# Building an antibody interface on a Methylobacterium FixH family protein

The target is a FixH family protein from Methylobacterium, and the sequence shown may be only one domain of it. The binder is an antibody Fv, a heavy-chain and a light-chain variable domain.

Target sequence: MGTGVALASSFSRGSSDPYAFELVEREVKQGYGTTILVRLVDERTGKVVPDAVLFISRIDMSPHGMAAMTAPLELQADTMPGYYRFETDLSMEGAWALTLAAKIPGHPNPIQRRLVLQAVP

Starting design, heavy chain then light chain: VH: QVQLVQSGAEVKKPGASVKVSCKASGYTSKNLVISWVRQAPGQGIEWMGWILPRVDWINYAQKVQGRVTMTTDRSTSTAYMDLRSLRSDDTAVYYCARHRFFYSSSYNDDDDEIVWGQGTTVTVSS VL: DVVMTQSPLSLPVTLGQPASISCRSSQSVLDIFGENRLNWFQQRPGQSPRRLIYKVSNRDSGVPDRFSGSGSGTDFTLKISRVEAEDVGFYYCMQDADYTITFGGGTKVEIK

Structure prediction before any mutation:
């Protein structure tokens, strides 16, 4: 028997709750000043979750085995509730993993998800 | 620049409660955490718990769980730590600290910065 | 809970000489990104703690370059390349992986 996390690992991590982060576009431009737009949805209703607090954001090239290859993420203040708009500088084409975590008021556990997007010319 | 100002020293008897306040001056981000630690005379630093403001997401250290309540008041930018059923070994300087849980790749976050309160001495004696 | 064990507990040093403090965690301090969440704090008498090093080896803003951190697995080290009078005080390692925080017992650095 592993830790309490190991009991959760017999189910998809984070998939026991009804929430998902969704990339608005899965392909983005490689280069300077690229925008990434993500929304947090309640999959039971299909509606965005407007009042979560995002407390982890990271993008790296771990899909290519290059987890130390990170890029800056700047969360923009002008996003609509439930949407998270980032500016970033993606130095390389290819797959980038975007890891996000948020706390939803009234929900006991944080929501943590890993999304993969493609940086294209 | 953010500063954390804590309430003044308290003298309490065993069995009483104490509520220490920690007021942030300046702008505060909703994605930063308030931790409480304490340091008994001549001893090291003991973490008591943290709270993420707005959503009241809290984790208490096991040693004080059941006796401590941490809250925030967003309208006054103040965090509170209420410790009940005081014992003589609760005598300590109590500190609040504002920090992040985890490294972020953000350009604009103050994720390197920890801001400490000045400390609040709580003395528990008969 | 993760237990952080420091050695030595007391470290008398001569001004201008190096100092080394060890910290061992009872379990991994890796975060979800595979990075070690091991930090070093300095506390001068009567003052709040000050972070010196985060994530093993990164110096905090304003920390002199005579402070360096290293380590991997469960074993970590803080080094002061040349001790100055202002370095007297207590030093603590701290882990903040996995939503919990634990401090080591502390090391008193003093001039002999």
């Amino acid at each position: 028997m592993g830790t309490g996390v190991a009991l959760a690992s017999s189910f998809s991590r984070g998939s026991s709750d009804p929430y998902a982060f969704e990339l608005v576009e899965r392909e983005v431009k490689q280069g300077y000043g690229t925008t990434i737009l993500v929304r947090l949805v309640d999959e039971r209703t299909g509606k965005v979750v407007p009042d979560a607090v995002l407390f982890i954001s990271r993008i790296d090239m771990s899909p290519h085995g290059m987890a130390a290859m990170t890029a800056p993420l700047e969360l923009q203040a002008d996003t609509m509730p439930g949407y998270y708009r980032f500016e970033t500088d993606l130095s390389m084409e290819g797959a980038w993993a975007l890891t996000l975590a948020a706390k939803i008021p009234g929900h006991p556990n944080p929501i943590q998800r890993r999304l993969v997007l493609q940086a294209v010319p | 620049q953010v500063q954390l100002v804590q309430s003044g020293a308290e003298v309490k008897k065993p069995g009483a409660s104490v509520k220490v306040s920690c007021k942030a001056s300046g702008y505060t981000s909703k994605n930063l955490v308030i931790s409480w630690v304490r340091q008994a005379p001549g001893q090291g630093i003991e973490w008591m718990g943290w709270i993420l403001p707005r959503v009241d997401w809290i984790n208490y250290a096991q040693k004080v769980q059941g006796r401590v309540t941490m809250t925030t008041d967003r309208s006054t930018s103040t965090a509170y730590m209420d410790l009940r059923s005081l014992r003589s070994d609760d005598t300590a300087v109590y500190y609040c600290a504002r920090h992040r849980f985890f490294y972020s790749s953000s350009y604009n976050d103050d994720d390197d910065e920890i801001v400490w309160g000045q400390g609040t001495t709580v003395t528990v004696s008969s | 809970d993760v237990v952080m064990t420091q050695s030595p507990l007391s470290l008398p040093v001569t001004l201008g000489q190096p100092a080394s403090i060890s910290c061992r965690s009872s379990q991994s301090v890796l975060d979800i990104f595979g990075e070690n969440r091991l930090n070093w704090f300095q506390q001068r008498p009567g003052q709040s703690p000050r972070r010196l090093i985060y994530k093993v080896s990164n110096r905090d803003s304003g920390v002199p370059d005579r402070f360096s951190g290293s380590g991997s697995g469960t074993d970590f080290t803080l080094k002061i390349s040349r001790v100055e009078a202002e370095d007297v005080g207590f030093y603590y390692c701290m882990q903040d992986a996995d939503y919990t925080i634990t401090f080591g017992g502390g090391t008193k650095v003093e001039i002999k």

Residues are numbered sequentially along each chain shown.

## The site on the target

Everything below, structures and outcomes alike, is computed by a structural model; the effects are likely, but no experiment has verified them.

The antibody sits on a mostly nonpolar patch. Its middle is a target strand running from Val53 to Asp60, with Phe55 and Ile56 exposed to the binder. Around it lie Thr99 and Lys103 on a neighboring strand, Pro110 and Gln112 further along, and a loop from Ala67 to Glu74. Charge is sparse but present, notably at Arg58, Lys103 and Glu74.

In the starting design, heavy-chain Val55 and Trp57 in CDR-H2 cover target Val53, Phe55, Lys103, Pro105 and Pro110. From CDR-H3, heavy-chain Phe101 meets target Phe55, Phe102 meets Ile56, and Tyr107 rests on Pro72 and Glu74 while hydrogen bonding to Asp89. In the light chain, Phe33 lies against Ile56, Arg58 and Thr99, Glu35 forms a salt bridge with Arg58, and Tyr99 contacts Phe55. This is the first working design.

## The CDR-H3 tip and the light-chain CDR-L1

The first design carries the heavy-chain substitution S104N, in CDR-H3. Its predicted affinity is about the same, so the working design keeps serine. Ser104 only grazes target Ser57; Asn104 grazes Ser57 and Phe55. The longer amide side chain finds no firm partner in this pose, which probably explains why so little changes.

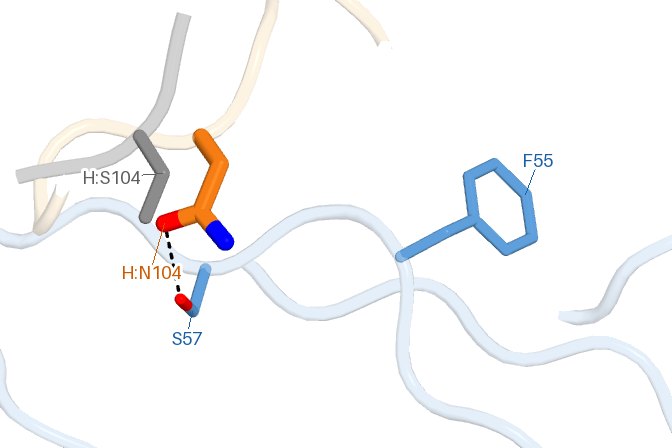
Close-up of heavy-chain S104N, with the old side chain in gray, the new one in orange, and target residues Phe55 and Ser57 in blue. The close-ups each come from a single predicted structure, whose polar contacts are dashed; the text goes by what most predictions agree on, which may be fewer bonds.

Next comes the light-chain substitution F33A, in CDR-L1. The design is predicted to bind far more weakly, and Phe33 stays. The phenylalanine ring lies against target Ile56, Arg58 and Thr99. Ala33 keeps only a light touch on Ile56 and Arg58, and although neighboring light-chain Ile32 moves onto Ile56, that does not make up the difference. The likely reason is size: alanine is too small to cover the surface that the ring covers.

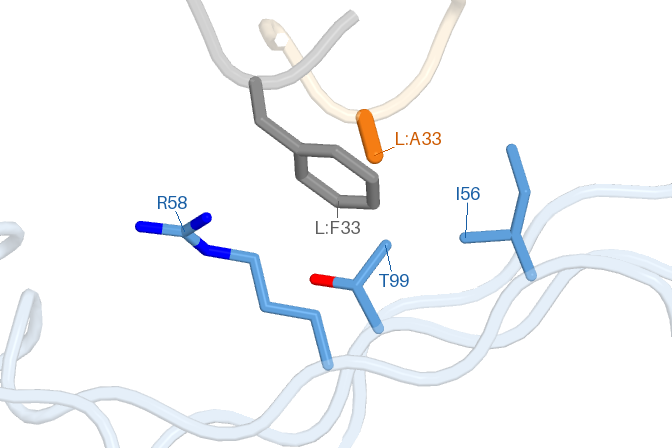
Close-up of light-chain F33A with target residues Ile56, Arg58 and Thr99.

## Along CDR-H3

The heavy-chain substitution S106E places a glutamate near the target's Ala67 to Glu74 loop. This design ranks far lower, and the working design is unchanged. Ser106 makes only a slight contact with target Leu73, yet with Glu106 the model no longer settles on a binding arrangement it trusts. A plausible reason is that a larger, charged side chain is poorly suited to a place beside a nonpolar leucine.

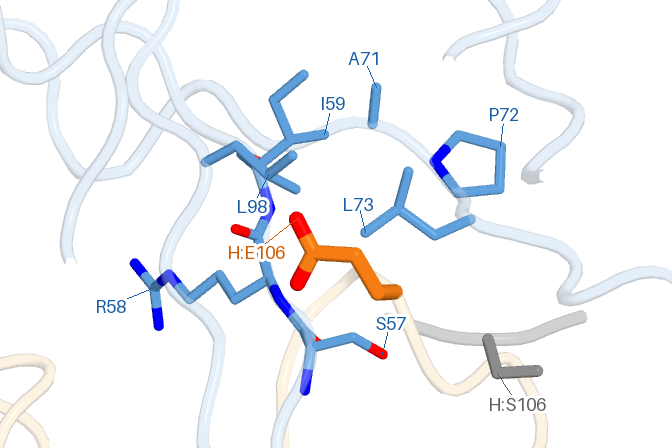
Close-up of heavy-chain S106E, laid onto the earlier design's pose, with target residues including Ser57, Arg58, Ala71, Pro72 and Leu73.

Heavy-chain position 104 is then revisited with S104L. Computed binding stays about level, and serine is retained. Unlike Ser104, Leu104 makes real nonpolar contact, with target Phe55 and Ile56. The antibody shifts slightly, however. Heavy-chain Arg54 gains a hydrogen bond to the backbone of target Asp51 and Tyr103 reaches Ile56, while Phe102 leaves Ile56 and Tyr107 leaves Glu74. The gains and losses appear roughly to cancel.

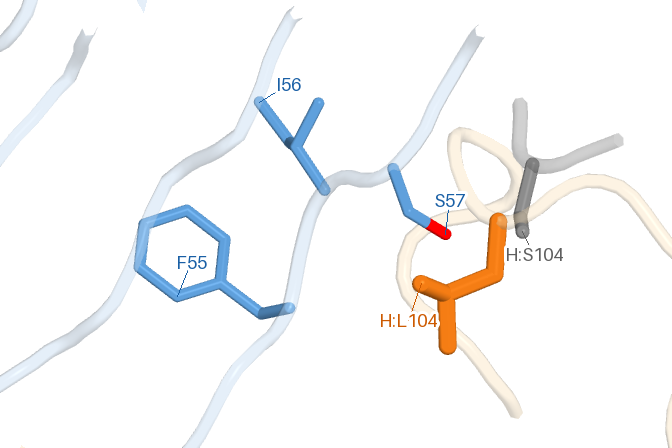
Close-up of heavy-chain S104L with target residues Phe55, Ile56 and Ser57.

The heavy-chain substitution R100S lies at the start of the same loop. Predicted affinity is again about the same, and Arg100 remains. Neither side chain has a lasting contact with the target. The pose shifts a little, with heavy-chain Asn31 gaining target Val53 and Tyr107 giving up Pro72 and Glu74. These changes are indirect, and the contacts do not say why they leave the ranking level.

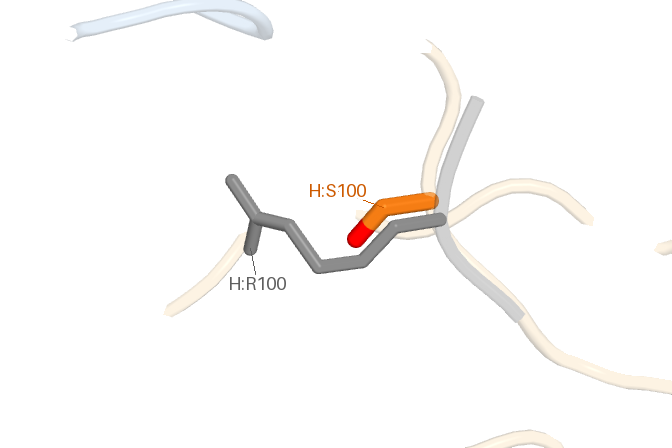
Close-up of heavy-chain R100S, with the old binder laid onto the new pose and no target residue close enough to be drawn.

## Heavy-chain position 55 and light-chain position 32

The heavy-chain substitution V55F puts an aromatic ring in CDR-H2. The design is predicted to bind more weakly, so valine stays. Val55 contacts target Val53, Lys103 and Pro105; the new phenylalanine keeps Val53 and adds target Phe55, but loses the other two. As the pose shifts, heavy-chain Tyr103 replaces Phe102 on Ile56, light-chain Ile32 gains Ile56 and Thr99, and heavy-chain Tyr107 loses Pro72 and Glu74. The larger ring probably does not fit the space that valine occupies.

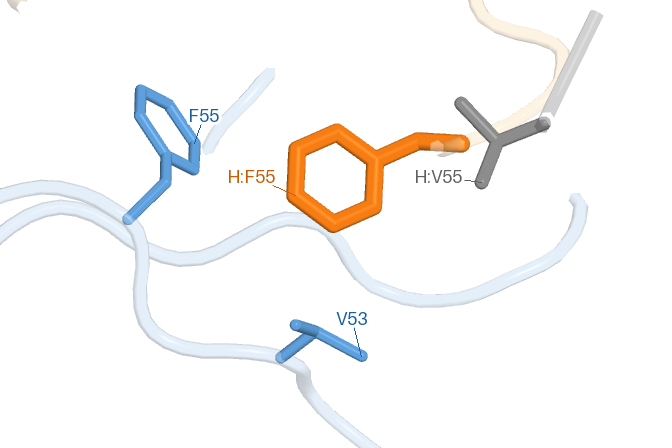
Close-up of heavy-chain V55F, with the old binder laid onto the new pose and target residues Val53 and Phe55.

The light-chain substitution I32Q exchanges a nonpolar side chain in CDR-L1 for a polar one. Computed binding goes up, and I32Q is carried forward into the working design. Ile32 only brushes target Ile56, Thr99 and Gln112, whereas Gln32 hydrogen bonds to Gln112. A polar side chain facing a polar partner is the likely benefit. The pose also shifts, with heavy-chain Tyr103 taking over from Phe102 on target Ile56, so the hydrogen bond may not be the whole story.

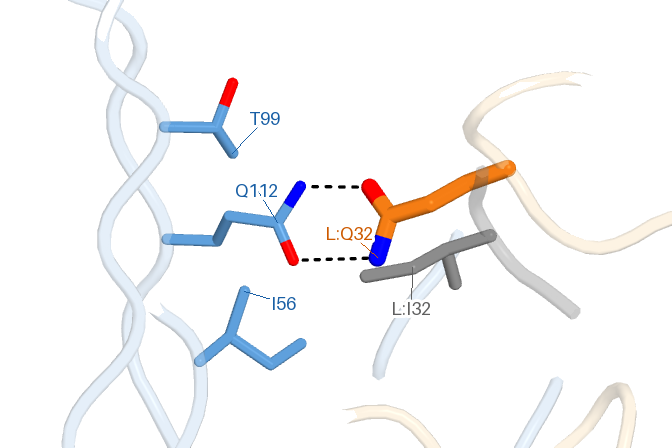
Close-up of light-chain I32Q with target residues Ile56, Thr99 and Gln112.

## The CDR-H2 surface

With Gln32 in place, heavy-chain position 55 is tested again, now with V55Q. This design ranks lower, and Val55 is kept. Gln55 still lies against target Val53 and Lys103 but gives up Pro105, in a slightly shifted pose. Glutamine is polar, and that is probably a poor exchange for valine beside Val53 and Pro105.

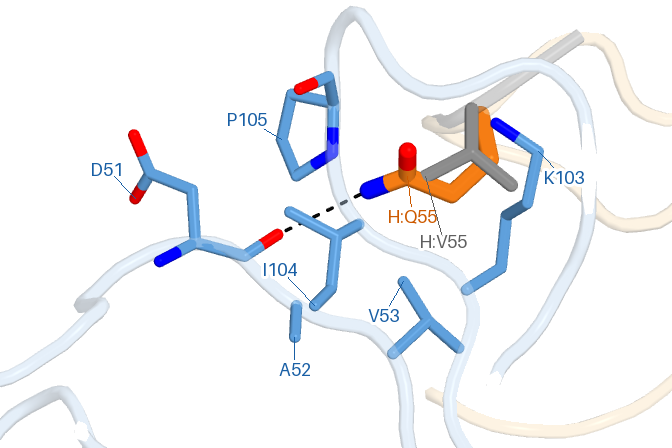
Close-up of heavy-chain V55Q with target residues including Val53, Lys103 and Pro105.

The heavy-chain substitution W57M replaces the largest side chain in CDR-H2 with a slimmer, flexible one. Predicted affinity barely moves, and tryptophan stays for now. Trp57 covers target Leu7, Phe55, Lys103 and Pro110; Met57 covers Phe11, Phe55 and Pro110. Around it, heavy-chain Asn31 gains a hydrogen bond to the backbone of target Phe55 as well as contact with that residue, and Leu52 also reaches Phe55. Heavy-chain Val55 loses Pro105, and light-chain Phe33 loses Ile56. Both side chains are large and nonpolar, which may be why either serves.

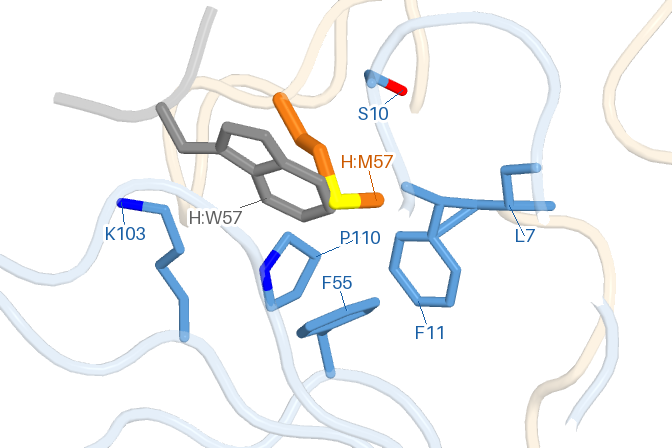
Close-up of heavy-chain W57M with target residues including Leu7, Phe11, Phe55, Lys103 and Pro110.

## CDR-H2 and CDR-H3 together

Three heavy-chain substitutions are now made at once: R54L/W57M/S104N. The combination is predicted to bind more tightly, and all three enter the working design. Arg54 contacts target Val53, while Leu54 contacts both Val53 and Phe55. Met57 holds Leu7 and Phe55, without Trp57's contacts to Lys103 and Pro110. Ser104 has no lasting contact, but Asn104 hydrogen bonds to the backbone of target Phe55 and Ser57 and lies against Ile56.

Heavy-chain Leu52 and Val55 also reach target Phe55, and Phe101 adds Ile56. In return, Val55 loses Pro105, while Tyr103 and light-chain Phe33 leave Ile56. More nonpolar cover over Phe55 is a reasonable explanation, but the gain belongs to the set. S104N and W57M each made little difference alone, in earlier backgrounds, and R54L has not been tried by itself.

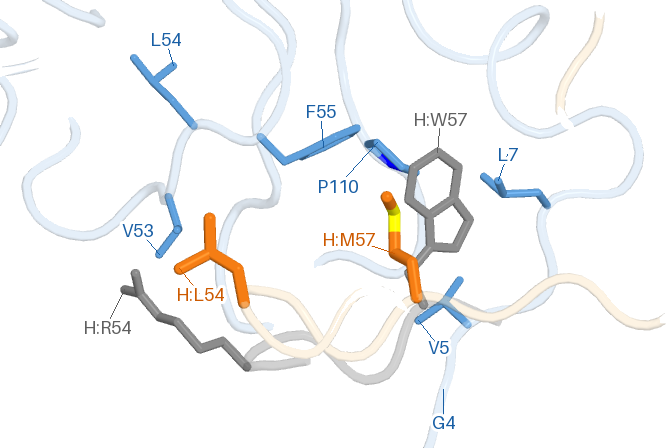
Close-up of heavy-chain W57M and R54L, with the old binder laid onto the new pose and target residues including Leu7, Val53, Leu54, Phe55 and Pro110.

The next heavy-chain design carries L54R/F101R/N104S, which restores the earlier residues at 54 and 104 and adds a new arginine at 101. It is predicted to bind more weakly, and none of the three is kept. Arg54 only skims target Val53, Arg101 loses Phe101's contacts with Phe55 and Ile56, and Ser104 loses the hydrogen bonds made by Asn104. Met57 picks up Lys103 and Pro110, but Trp50 loses Leu7, Val55 loses Phe55, and Ser105 loses its hydrogen bond to the backbone of Ile59. Charged arginines are probably a poor match for this nonpolar patch, though the share of each substitution is unknown.

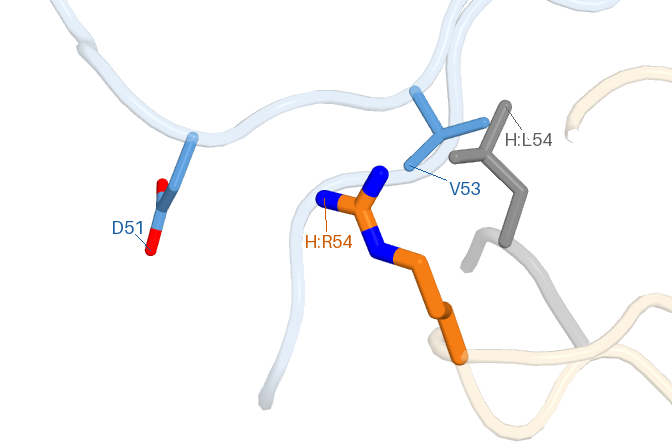
Close-up of heavy-chain L54R, with the old binder laid onto the new pose and target residues Asp51 and Val53.

Another triple follows in the heavy chain, L52V/S105L/S106I. This one is expected to hurt binding badly, and the working design stands. Val52 merely grazes target Phe55, which Leu52 covers well. Ser105 pairs backbone to backbone with Ser57, and its side chain hydrogen bonds to the backbone of Ile59 and Ala71; Leu105 instead lies against Ile56 and Thr99. Ser106 pairs backbone to backbone with Leu73, and Ile106 does not. The antibody adopts a different pose. Losing this polar network is a likely cause, but the three effects cannot be separated.

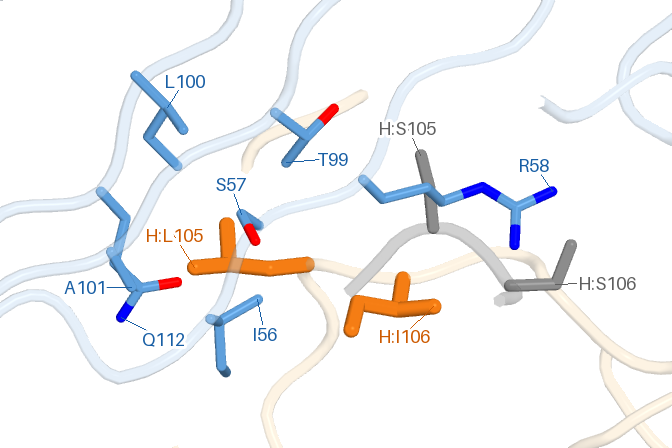
Close-up of heavy-chain S105L and S106I, with the old binder laid onto the new pose and target residues including Ile56, Ser57, Arg58 and Thr99.

## Leu52 and Met57 over target Phe55

The heavy-chain substitution L52T tests position 52 alone. The design ranks far lower, and leucine remains. Leu52 lies against target Phe55; with Thr52, the model finds no arrangement it can trust. Threonine is smaller and more polar, so it probably cannot supply the nonpolar cover that Phe55 receives from leucine.

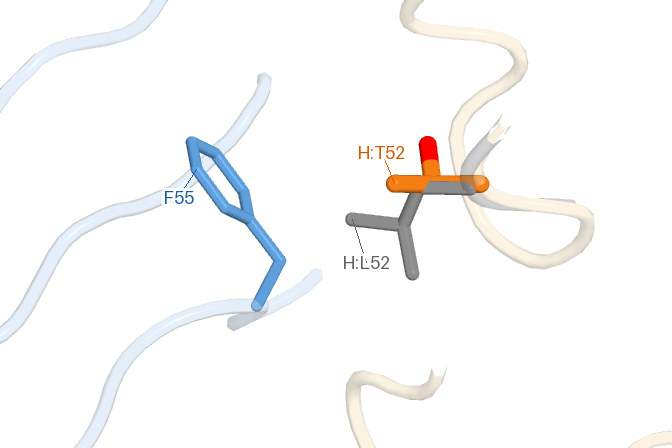
Close-up of heavy-chain L52T, laid onto the earlier design's pose, with target residue Phe55.

The heavy-chain substitution M57F brings an aromatic ring back to position 57. Predicted affinity is essentially unchanged, and methionine is kept. Phe57 holds target Phe55 and gains Lys103 and Pro110, but loses Leu7. Nearby, heavy-chain Phe102 gains Phe55 and Ile56, and Tyr103 hydrogen bonds to Arg58. Meanwhile Trp50 loses Leu7, and both Leu54 and Val55 lose Phe55. One set of mainly nonpolar contacts seems to replace another.

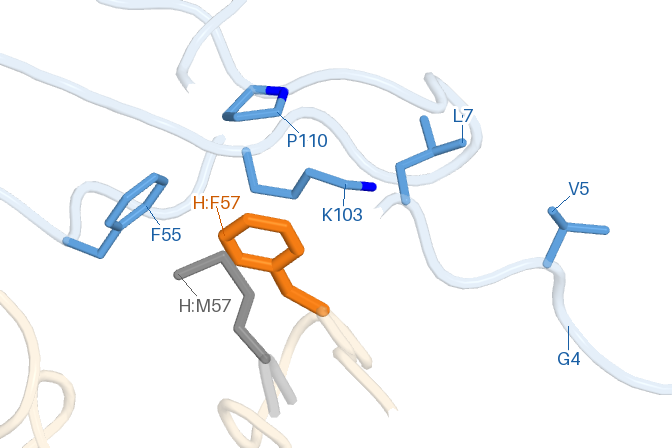
Close-up of heavy-chain M57F with target residues including Leu7, Phe55, Lys103 and Pro110.

At heavy-chain position 52, L52F keeps the side chain nonpolar but makes it larger. Computed binding is about the same, and the working design retains Leu52. Phe52 still covers target Phe55, which probably matters most here. The shifted pose brings Met57 to Pro110, heavy-chain Ile58 to Ala6 and light-chain Gln32 to Arg13. It also costs Trp50 its contact with Leu7, Asn104 its hydrogen bond to the backbone of Ser57, and Ser105 its bond to the backbone of Ile59.

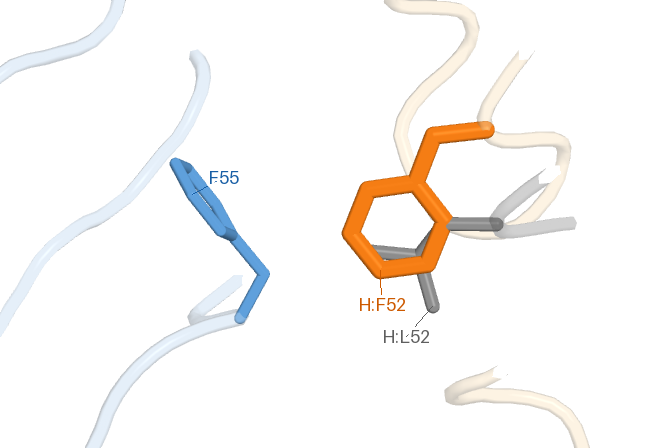
Close-up of heavy-chain L52F with target residue Phe55.

## Heavy-chain position 106 beside Leu73

The heavy-chain substitution S106G removes the side chain at this position. Predicted affinity is about the same, and serine stays. The backbone hydrogen bond between Ser106 and target Leu73 is gone, leaving Gly106 with faint contacts to Ala71, Pro72 and Leu73. Heavy-chain Ser105 moves onto Leu73 and Tyr103 onto Ile56, while Tyr107 loses Glu74. The new neighboring contacts may offset the lost bond.

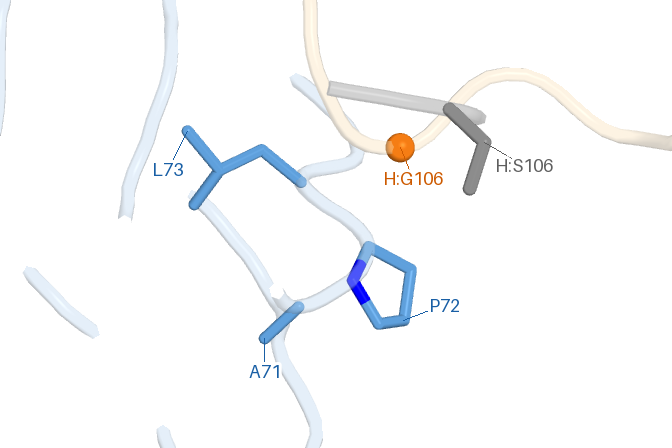
Close-up of heavy-chain S106G with target residues Ala71, Pro72 and Leu73.

The best design overall is therefore the one carrying light-chain I32Q and heavy-chain R54L/W57M/S104N. It is predicted to bind far more tightly than the starting design, and the model is confident in its interface.

Final design, heavy chain then light chain: VH: QVQLVQSGAEVKKPGASVKVSCKASGYTSKNLVISWVRQAPGQGIEWMGWILPLVDMINYAQKVQGRVTMTTDRSTSTAYMDLRSLRSDDTAVYYCARHRFFYNSSYNDDDDEIVWGQGTTVTVSS VL: DVVMTQSPLSLPVTLGQPASISCRSSQSVLDQFGENRLNWFQQRPGQSPRRLIYKVSNRDSGVPDRFSGSGSGTDFTLKISRVEAEDVGFYYCMQDADYTITFGGGTKVEIK

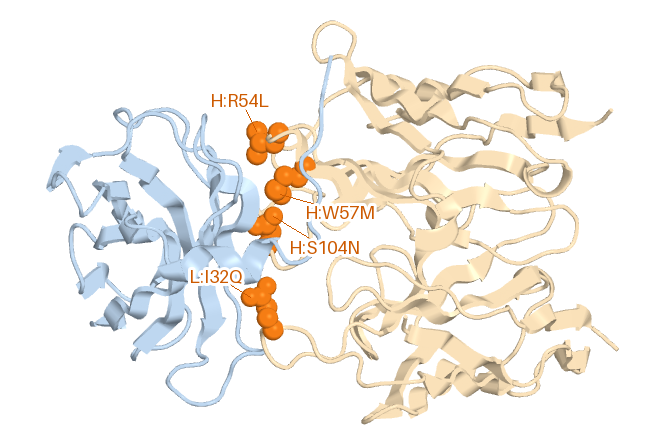
The whole final complex, with the target in pale blue, the binder in pale orange, and the side chains that differ from the start shown as orange spheres.

## What this target wants from a binder

The predictions favor a nonpolar CDR-H2 surface over target Phe55 and its neighbors Leu7 and Val53. Heavy-chain position 52 needs a large nonpolar side chain: leucine and phenylalanine rank alike, while threonine is heavily penalized. Position 55 favors valine over both bulkier phenylalanine and polar glutamine. Position 57 is tolerant, accepting tryptophan, methionine or phenylalanine. Leucine at 54 looks better than arginine, but it was only ever changed alongside other residues.

In CDR-H3, asparagine at 104 can hydrogen bond to the target strand's backbone, though its benefit appears only in combination. Position 106 is best kept small: serine and glycine rank alike, and glutamate is strongly disfavored. Ser105 makes several polar contacts and Phe101 covers Phe55 and Ile56, so keeping both is prudent, although neither was tested alone.

In the light chain, position 33 calls for a broad aromatic side chain rather than alanine, and position 32 favors glutamine, which can pair with target Gln112. Glu35, in its salt bridge with Arg58, and Tyr99, against Leu7 and Phe11, were never varied; their contacts argue for leaving them alone. Above all, the predictions advise against shrinking the side chains that cover Phe55 and Ile56, and against placing charge beside Leu73.